Reading substitutions in a minibinder for an Hpt domain

The target, an Hpt domain-containing protein from an Alphaproteobacteria bacterium: MTDSANTEVEHLQADQINSLISAAGVDGTREIMDTFWRSTTDLLAALASQIAEKSLPTAAGTAHAIKGSAANVGAVSLAQTASDIEVACKSGATEDAKNLLGPADENFKAVRKCFDELLAKA

The starting binder, an 87-residue minibinder: SDEDLDEKIRKRLLKILDKMPDFTDEQKEQLIKVLRKFFKILFDKIDELADDDDDEEELEDFLDGLELNPEFTSKMLKVFLKNIQNQ

Predicted starting complex, target first:
């Protein structure tokens, strides 16, 4: 059963990517986003480790960093899930934080796919 | 949206840029102009979203993203400067 109520979940704000393209060019935007993919991959792995070790204040900081860089590039679904993880970590809700890691990874993959599709049309 | 917010943003951006050793004062001013343009675009899109229109919190998240991710931020700013030179 899909969660969509007649609308798709927005993953990537096209207007934000278009603003990056205006500021950096298409090639420059690819360079910026390549760095974003690698950095976010590393941060998500660190976040999973920190939650598994119950290092929740550290995990909250890692989630906050993901939320911020995702906001910078318009990765709105990932930013929301990172915010939910941050809140769970600050509340001491280890199981809630752990259960959000899968959705965060899926949203990250979806954002990347949306970006590839957007740039293929550029 | 007010003059005090703009000055707080500028001060915060200069603090972030001052931690990055490769930018001249002129380059920092150019980067602030580009980054403020992105904040304005972000604010305009946020205002269209009915459920999440806390502009100051989302702006803080944007600024924190720049500060907490220095390798990503450095790459983005260097690319911005390169593109400014090509215009």

The target site is largely helical, with nonpolar L20, A23, A24, I32, F36 and V73 alongside polar E31, H64, K67, S69 and N72. All structures and binding calls here come from prediction, not measurement.

Each variant carries substitutions in the binder and is compared with the parent, the best design so far. Residues belong to the binder unless marked as the target's.

Problem. Do L to E at position 42, M to L at 76, K to R at 82 and N to H at 83 make a gain-of-binding variant?

Solution. Yes, binding is predicted to improve, and this becomes the parent. In helix 5, R82 adds a salt bridge to target E31, while L76 keeps methionine's contact with target I32. H83 stays against target A23 and A24 but loses asparagine's backbone hydrogen bond, and E42 makes no lasting contact. The bridge may help, though no substitution is isolated.

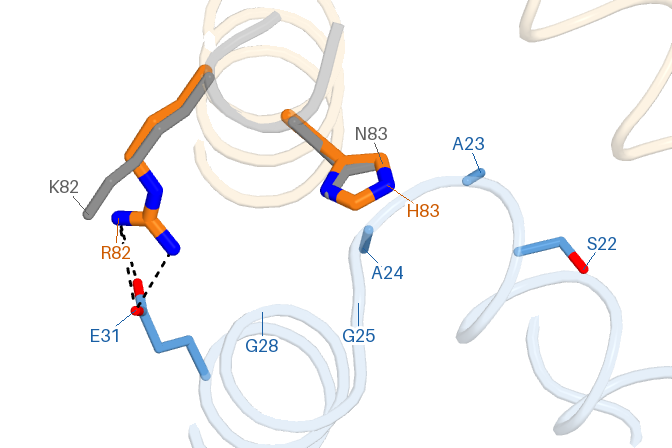
N to H at 83 and K to R at 82 near target A23, A24 and E31, with old side chains gray, new ones orange and target residues blue. In every panel, a dashed line is a polar contact in that particular model; only those that persist from model to model count as bonds in the text.

Problem. What follows for binding from L to A at position 68, N to D at 69, F to W at 72 and R to A at 82?

Solution. Predicted binding is greatly reduced. The shorter A68 no longer reaches target H64, loop residue 69 loses its hydrogen bond to the backbone of target A65, and the R82 bridge goes. W72 keeps phenylalanine's neighbours and adds a hydrogen bond to target N72, apparently without compensating.

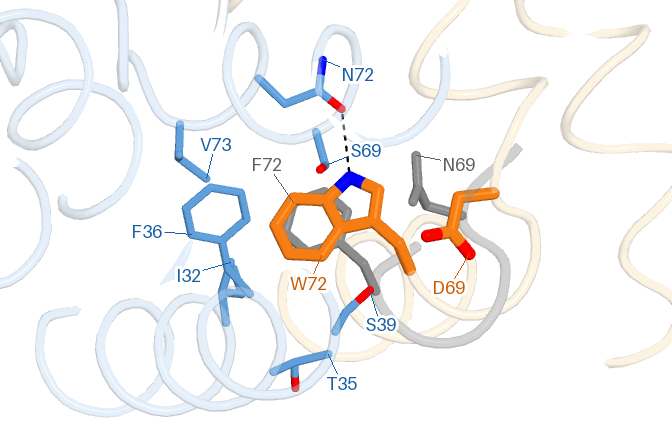
F to W at 72 and N to D at 69, with target I32, F36, S39 and N72.

Problem. Is binding better or worse with D to Y at position 64, L to G at 66, F to I at 72 and F to Y at 80?

Solution. Far worse, by prediction. F72 sits among target I32, F36, S69, N72 and V73, whereas I72 reaches just target T35 and F36. Y80 leaves target L20, A24 and I32, and Y64 forfeits a hydrogen bond to target H64. Poorer filling of the nonpolar surface is a plausible cause.

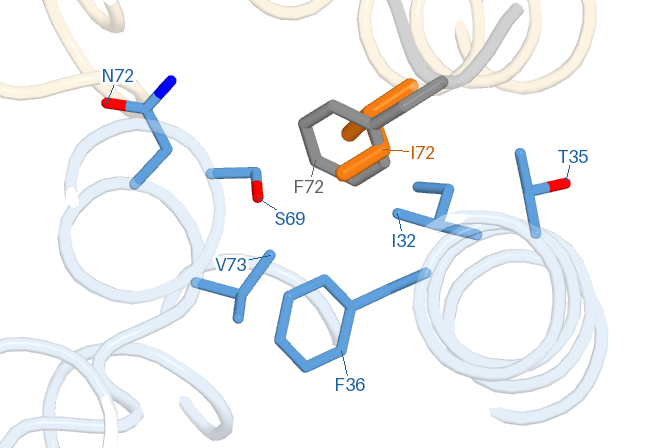
F to I at 72, with target I32, F36 and V73.

Problem. Should E to K at position 71, L to F at 76 and H to F at 83 be considered a gain of binding?

Solution. No, a large loss is predicted. The new rings add contacts with target L20 and G25, but K71 replaces a salt bridge to target R38 with a like charge. That reversal, or crowding by the rings, may outweigh the additions.

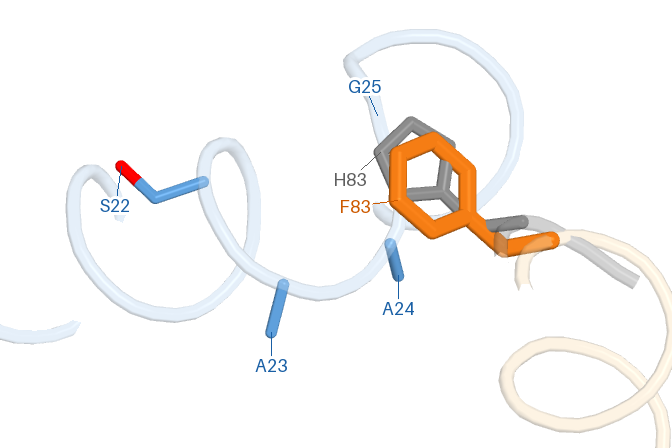
H to F at 83, with target A23, A24 and G25.

Problem. How does binding respond to E to K at position 7, E to S at 42, F to L at 62 and H to R at 83?

Solution. Modelled binding is essentially unaltered, so the parent stays. Positions 7 and 42 make no lasting contact. L62 keeps target A71 and N72 as neighbours, while R83 only skims the stretch histidine rests against. Neither original ring seems essential.

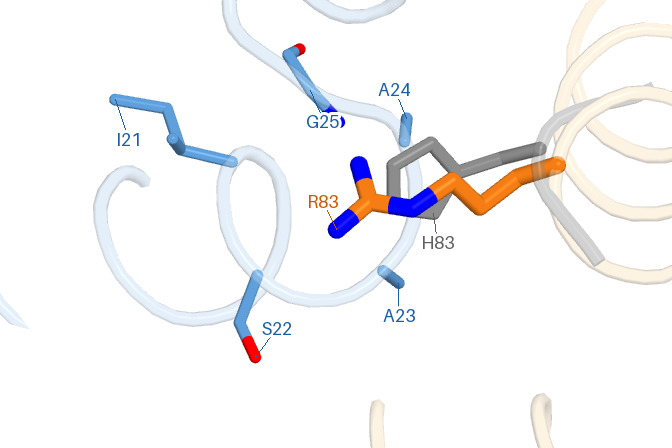
H to R at 83, with target I21 through G25.

Problem. Do F to L at position 38, D to A at 61, L to Q at 76 and R to M at 82 leave binding better or worse?

Solution. Neither; predicted binding looks about equal, and the parent stays. L38 still covers target S19 and L20, and Q76 keeps target I32 while hydrogen bonding to target N72. The salt bridges from D61 to target K67 and R82 to target E31 both vanish, suggesting that neither is indispensable.

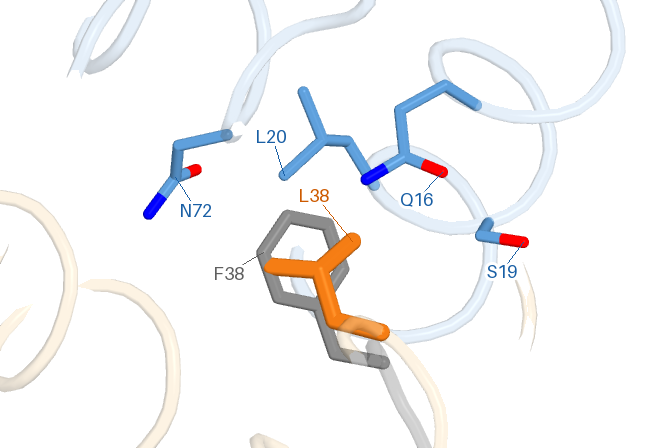
F to L at 38, with target S19 and L20.

Problem. Is there a gain of binding from F to Y at position 38, L to Y at 68 and L to I at 76?

Solution. No, predicted binding falls sharply. Y38, in helix 2, hydrogen bonds to target Q16 and the backbone of target N72 but leaves target L20. Both Y68 and its neighbour N69 lose target A65, so the extra bulk may disturb the end of helix 4.

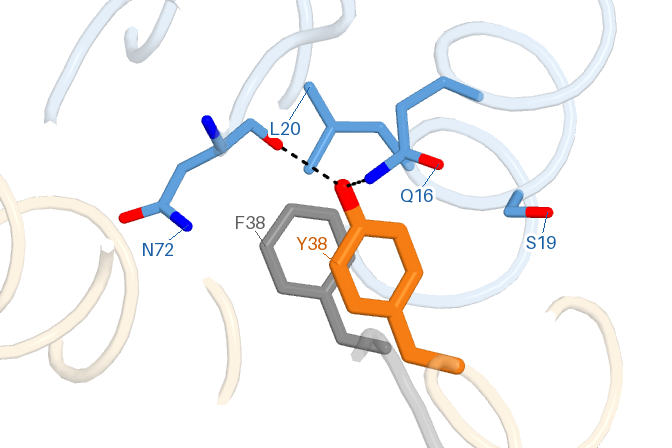
F to Y at 38, with target Q16, L20 and N72.

Problem. What is the binding consequence of D to S at position 2, D to K at 47 and F to L at 62?

Solution. Predicted binding is enhanced, and this becomes the parent. The contacts do not explain it: positions 2 and 47 have no lasting target partner, and L62 meets target A71 and N72 just as phenylalanine does. L62 also appears in the earlier neutral variant, so it cannot simply take the credit.

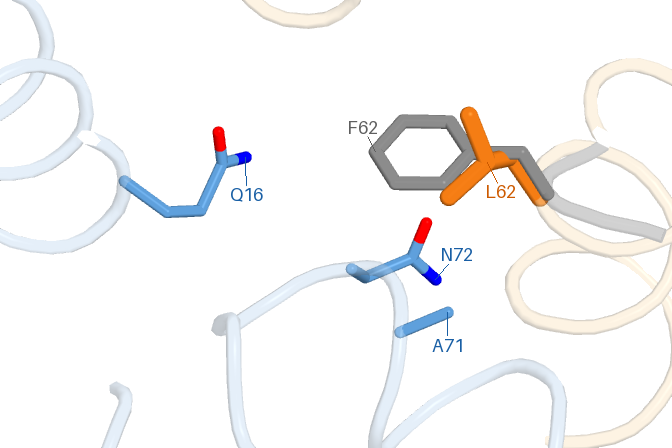
F to L at 62, with target A71 and N72.

Problem. Does the binder fare better or worse with V to F at position 34, K to L at 75 and R to Q at 82?

Solution. Far worse, in the model. F34 settles against target A23, but both salt bridges to target E31 disappear, and L75 loses target I32. Since losing R82 is tolerated earlier, K75 may matter more, its long chain covering nonpolar surface while its tip pairs with the acid.

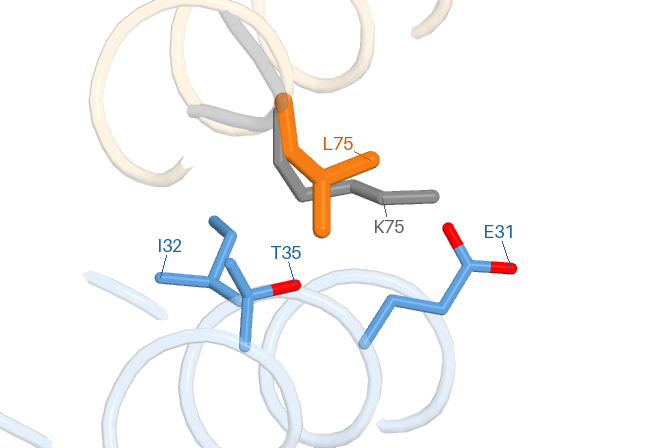
K to L at 75, with target E31, I32 and T35.

Problem. Do F to Y at position 38, D to S at 61, D to K at 64 and L to F at 66 make a gain-of-binding variant?

Solution. No, a large loss is computed. Y38 again adds hydrogen bonds, this time keeping target L20. Helix 4, however, loses the D61 bridge to target K67, the D64 hydrogen bond to target H64, and L62's contacts. A loosened helix 4 could account for the drop.

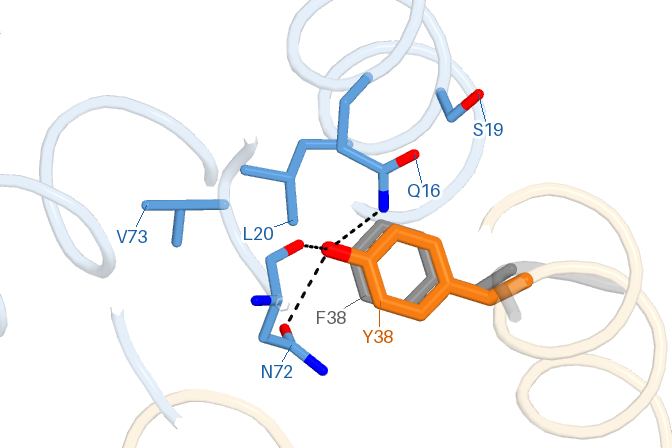
F to Y at 38, with target Q16, S19, L20 and N72.

Problem. What happens to binding with L to Y at position 62, G to A at 65 and V to R at 79?

Solution. Predicted binding is greatly reduced. R79 bridges to target E31, but K75 stops doing so, making this merely an exchange. Valine's contact with target A24 goes, as does position 62's with target N72. A65 now meets target G68, where there may be little room for a side chain.

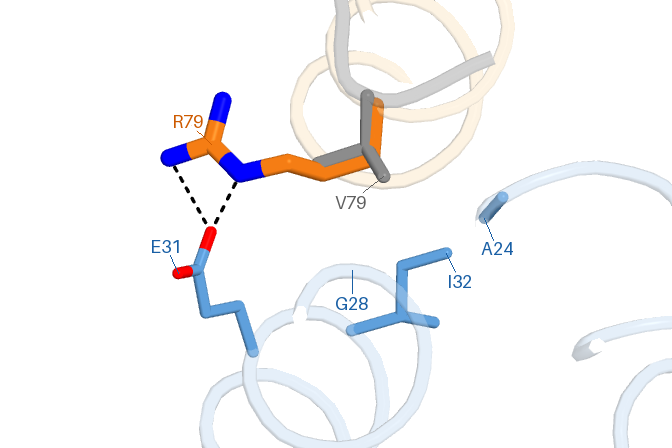
V to R at 79, with target A24, E31 and I32.

Problem. Is binding better or worse after F to W at position 38, G to S at 65 and F to Y at 72?

Solution. Much worse, the prediction says. Y72 keeps its neighbours and hydrogen bonds to target N72, while W38 trades target Q16 for N72. S65 presses against target G68, and L62 loses its contacts. All three side chains grow, so crowding is a reasonable guess.

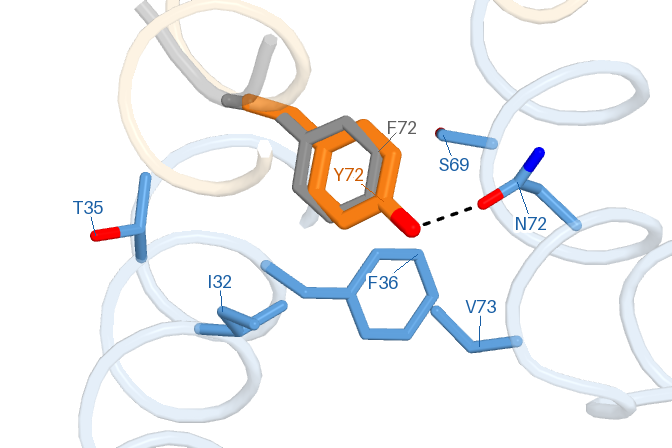
F to Y at 72, with target I32, F36 and N72.

Problem. Should D to G at position 61, L to Y at 62 and N to D at 69 count as a gain of binding?

Solution. No, the predicted loss is large. All three positions lose their target contacts, and D64 leaves target H64. Glycine tends to destabilise helices, and aspartate lacks the amide that asparagine can donate to a backbone carbonyl; either could help detach this edge.

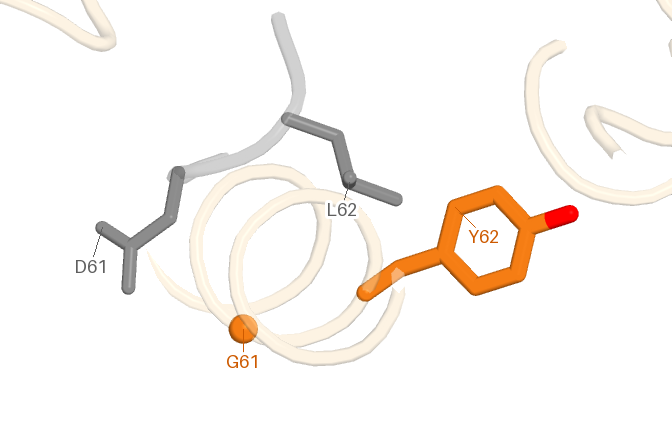
L to Y at 62 and D to G at 61, with the old binder laid onto the new pose and no target residue near enough to draw.

Problem. How is binding affected by L to R at position 68, F to Y at 72, L to T at 76 and V to R at 79?

Solution. It is predicted to fall steeply. Y72 and T76 retain their partners, and R68 adds target H64. R79 again gains target E31 and loses target A24, while N69 swaps its backbone hydrogen bond for target S39 and S69. Contacts explain little here, though burying polar groups near target I32 may be costly.

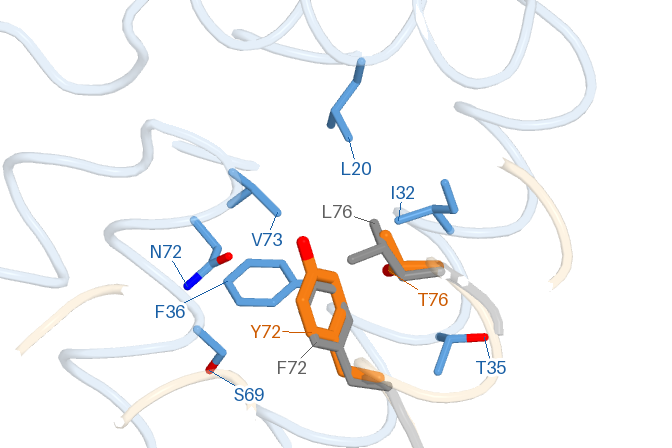
F to Y at 72 and L to T at 76, with target I32, F36 and V73.

Problem. Do N to T at position 69, V to L at 79 and F to L at 80 leave binding better or worse?

Solution. Far worse, as modelled, and the binder shifts on the target. Phenylalanine at 80 spans target L20, A23, A24 and I32, but leucine reaches only A23. L79 loses target A24, and T69 loses the hydrogen bond to target A65. Shape appears to matter as well as hydrophobicity.

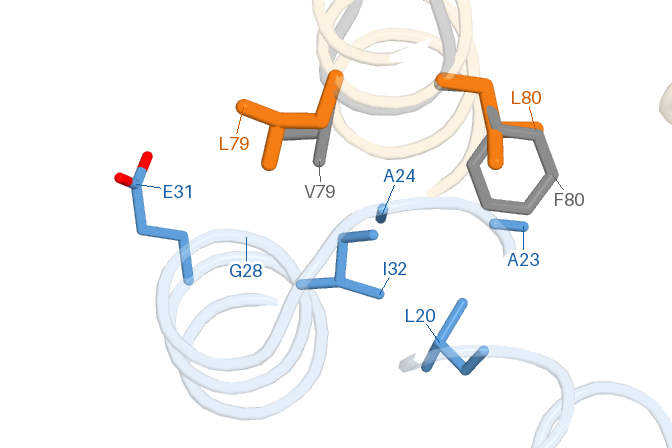
V to L at 79 and F to L at 80, with target L20, A23, A24 and I32.

Problem. Is the variant with K to V at position 40, L to I at 68 and F to Y at 80 a gain of binding?

Solution. No, predicted binding drops heavily. V40 gives up only glancing contacts, and I68 adds target H64, although N69 loses its bond to target A65. Y80 again withdraws from target L20 and I32, suggesting that its hydroxyl suits this nonpolar patch poorly.

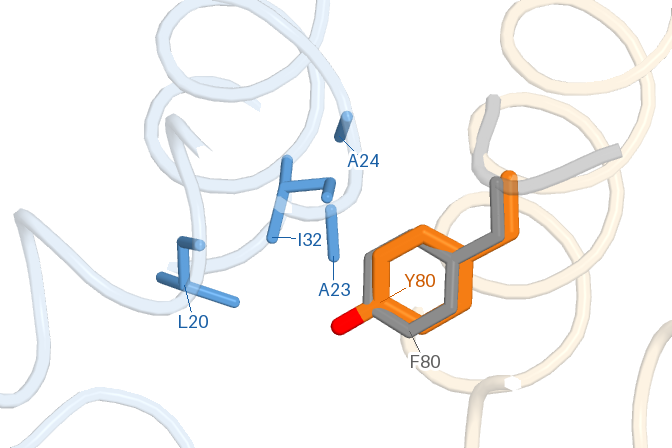
F to Y at 80, with target L20, A24 and I32.

Problem. What is the consequence for binding of F to R at position 39, L to F at 76, F to Y at 80 and R to Y at 82?

Solution. Predicted binding is greatly reduced, and the complex is too uncertain to read contacts from. In the parent, F39 lies against target N72, while L76 and F80 share target I32. Enlarging both of those neighbours may overfill the space.

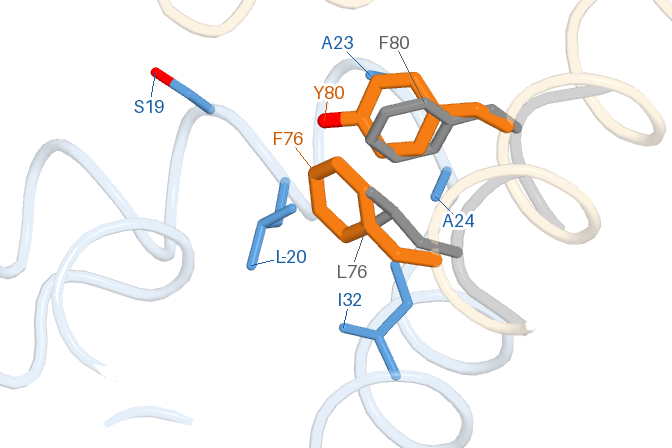
F to Y at 80 and L to F at 76, with target L20, A24 and I32.

Problem. Is binding better or worse with L to M at position 62, G to N at 65, K to D at 75 and H to D at 83?

Solution. Worse, by prediction. D75 loses target I32 and the bridge to target E31, which it would now tend to repel. D83 loses target A23 and a hydrogen bond to the backbone of target S22. M62 disengages, though N65 picks up target A71 and N72, perhaps softening the loss.

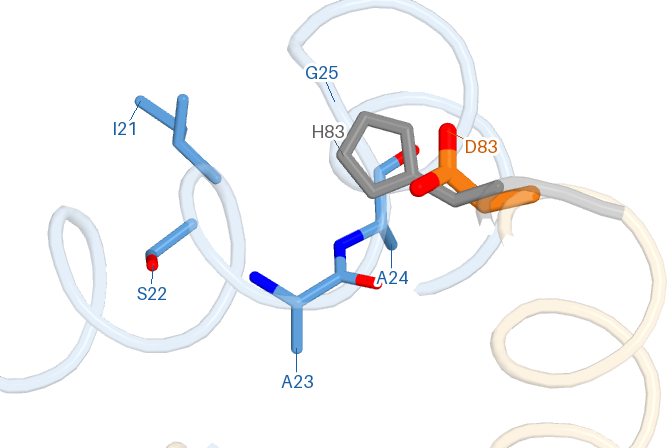
H to D at 83, with target S22, A23 and A24.

Problem. Do D to Y at position 61, F to K at 72, L to Q at 76 and R to P at 82 make a gain-of-binding variant?

Solution. No, a large loss is predicted, with no reliable placement of the binder. Q76 is tolerated earlier, so likelier causes are K72, a charge where phenylalanine meets target I32, F36 and V73, and P82, which could disrupt helix 5.

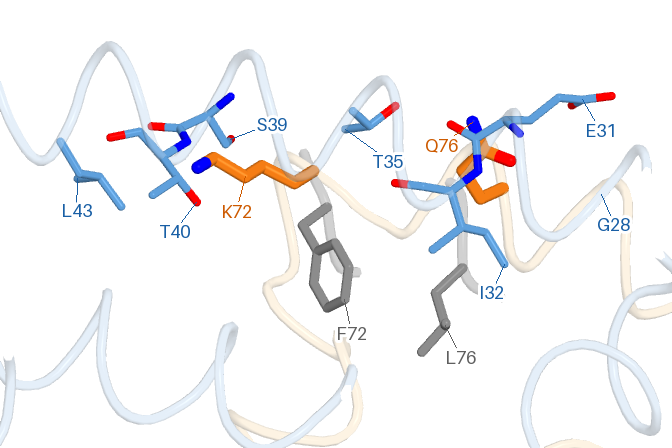
F to K at 72 and L to Q at 76, with the variant laid onto the earlier design's pose near target I32, T35 and S39.

The best design combines the first and eighth variants, carrying S2, E42, K47, L62, L76, R82 and H83. It has a confidently modelled interface and better predicted binding than the start.

Its sequence: SSEDLDEKIRKRLLKILDKMPDFTDEQKEQLIKVLRKFFKIEFDKIKELADDDDDEEELEDLLDGLELNPEFTSKLLKVFLRHIQNQ

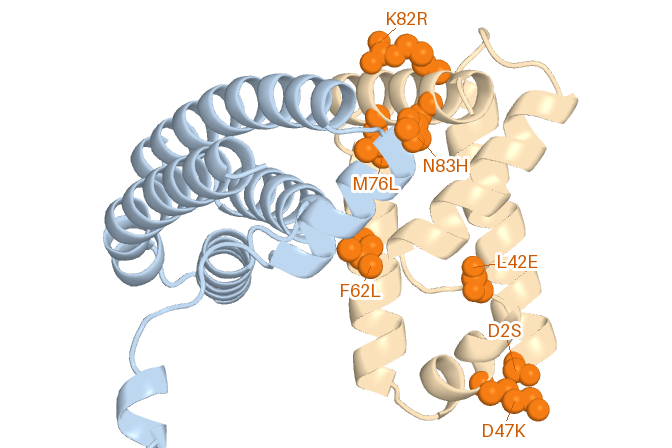
The whole final complex, with the target pale blue, the binder pale orange and side chains that differ from the start as orange spheres.

Because substitutions always come in groups, preferences at single positions are inferences. The predictions favor a nonpolar core on helix 5: phenylalanine at 72 against target I32, F36 and V73, phenylalanine at 80 over target L20, A23 and A24, and compact valine at 79. Every variant altering one of these fares far worse. Beside them, the models favor K75 paired with target E31 and E71 with target R38, while the D61 and R82 bridges look dispensable.

Along helix 4 and the following loop, they favor leucine or phenylalanine at 62, glycine at 65, leucine at 68, and D64 and N69 as hydrogen-bond partners for target H64 and A65. Position 38 accepts phenylalanine or leucine, and 76 accepts leucine or glutamine. The predictions discourage tyrosine at 38, 62, 72 or 80, reversed charges at 71 or 75, and adding hydrogen bonds at the expense of close nonpolar fit.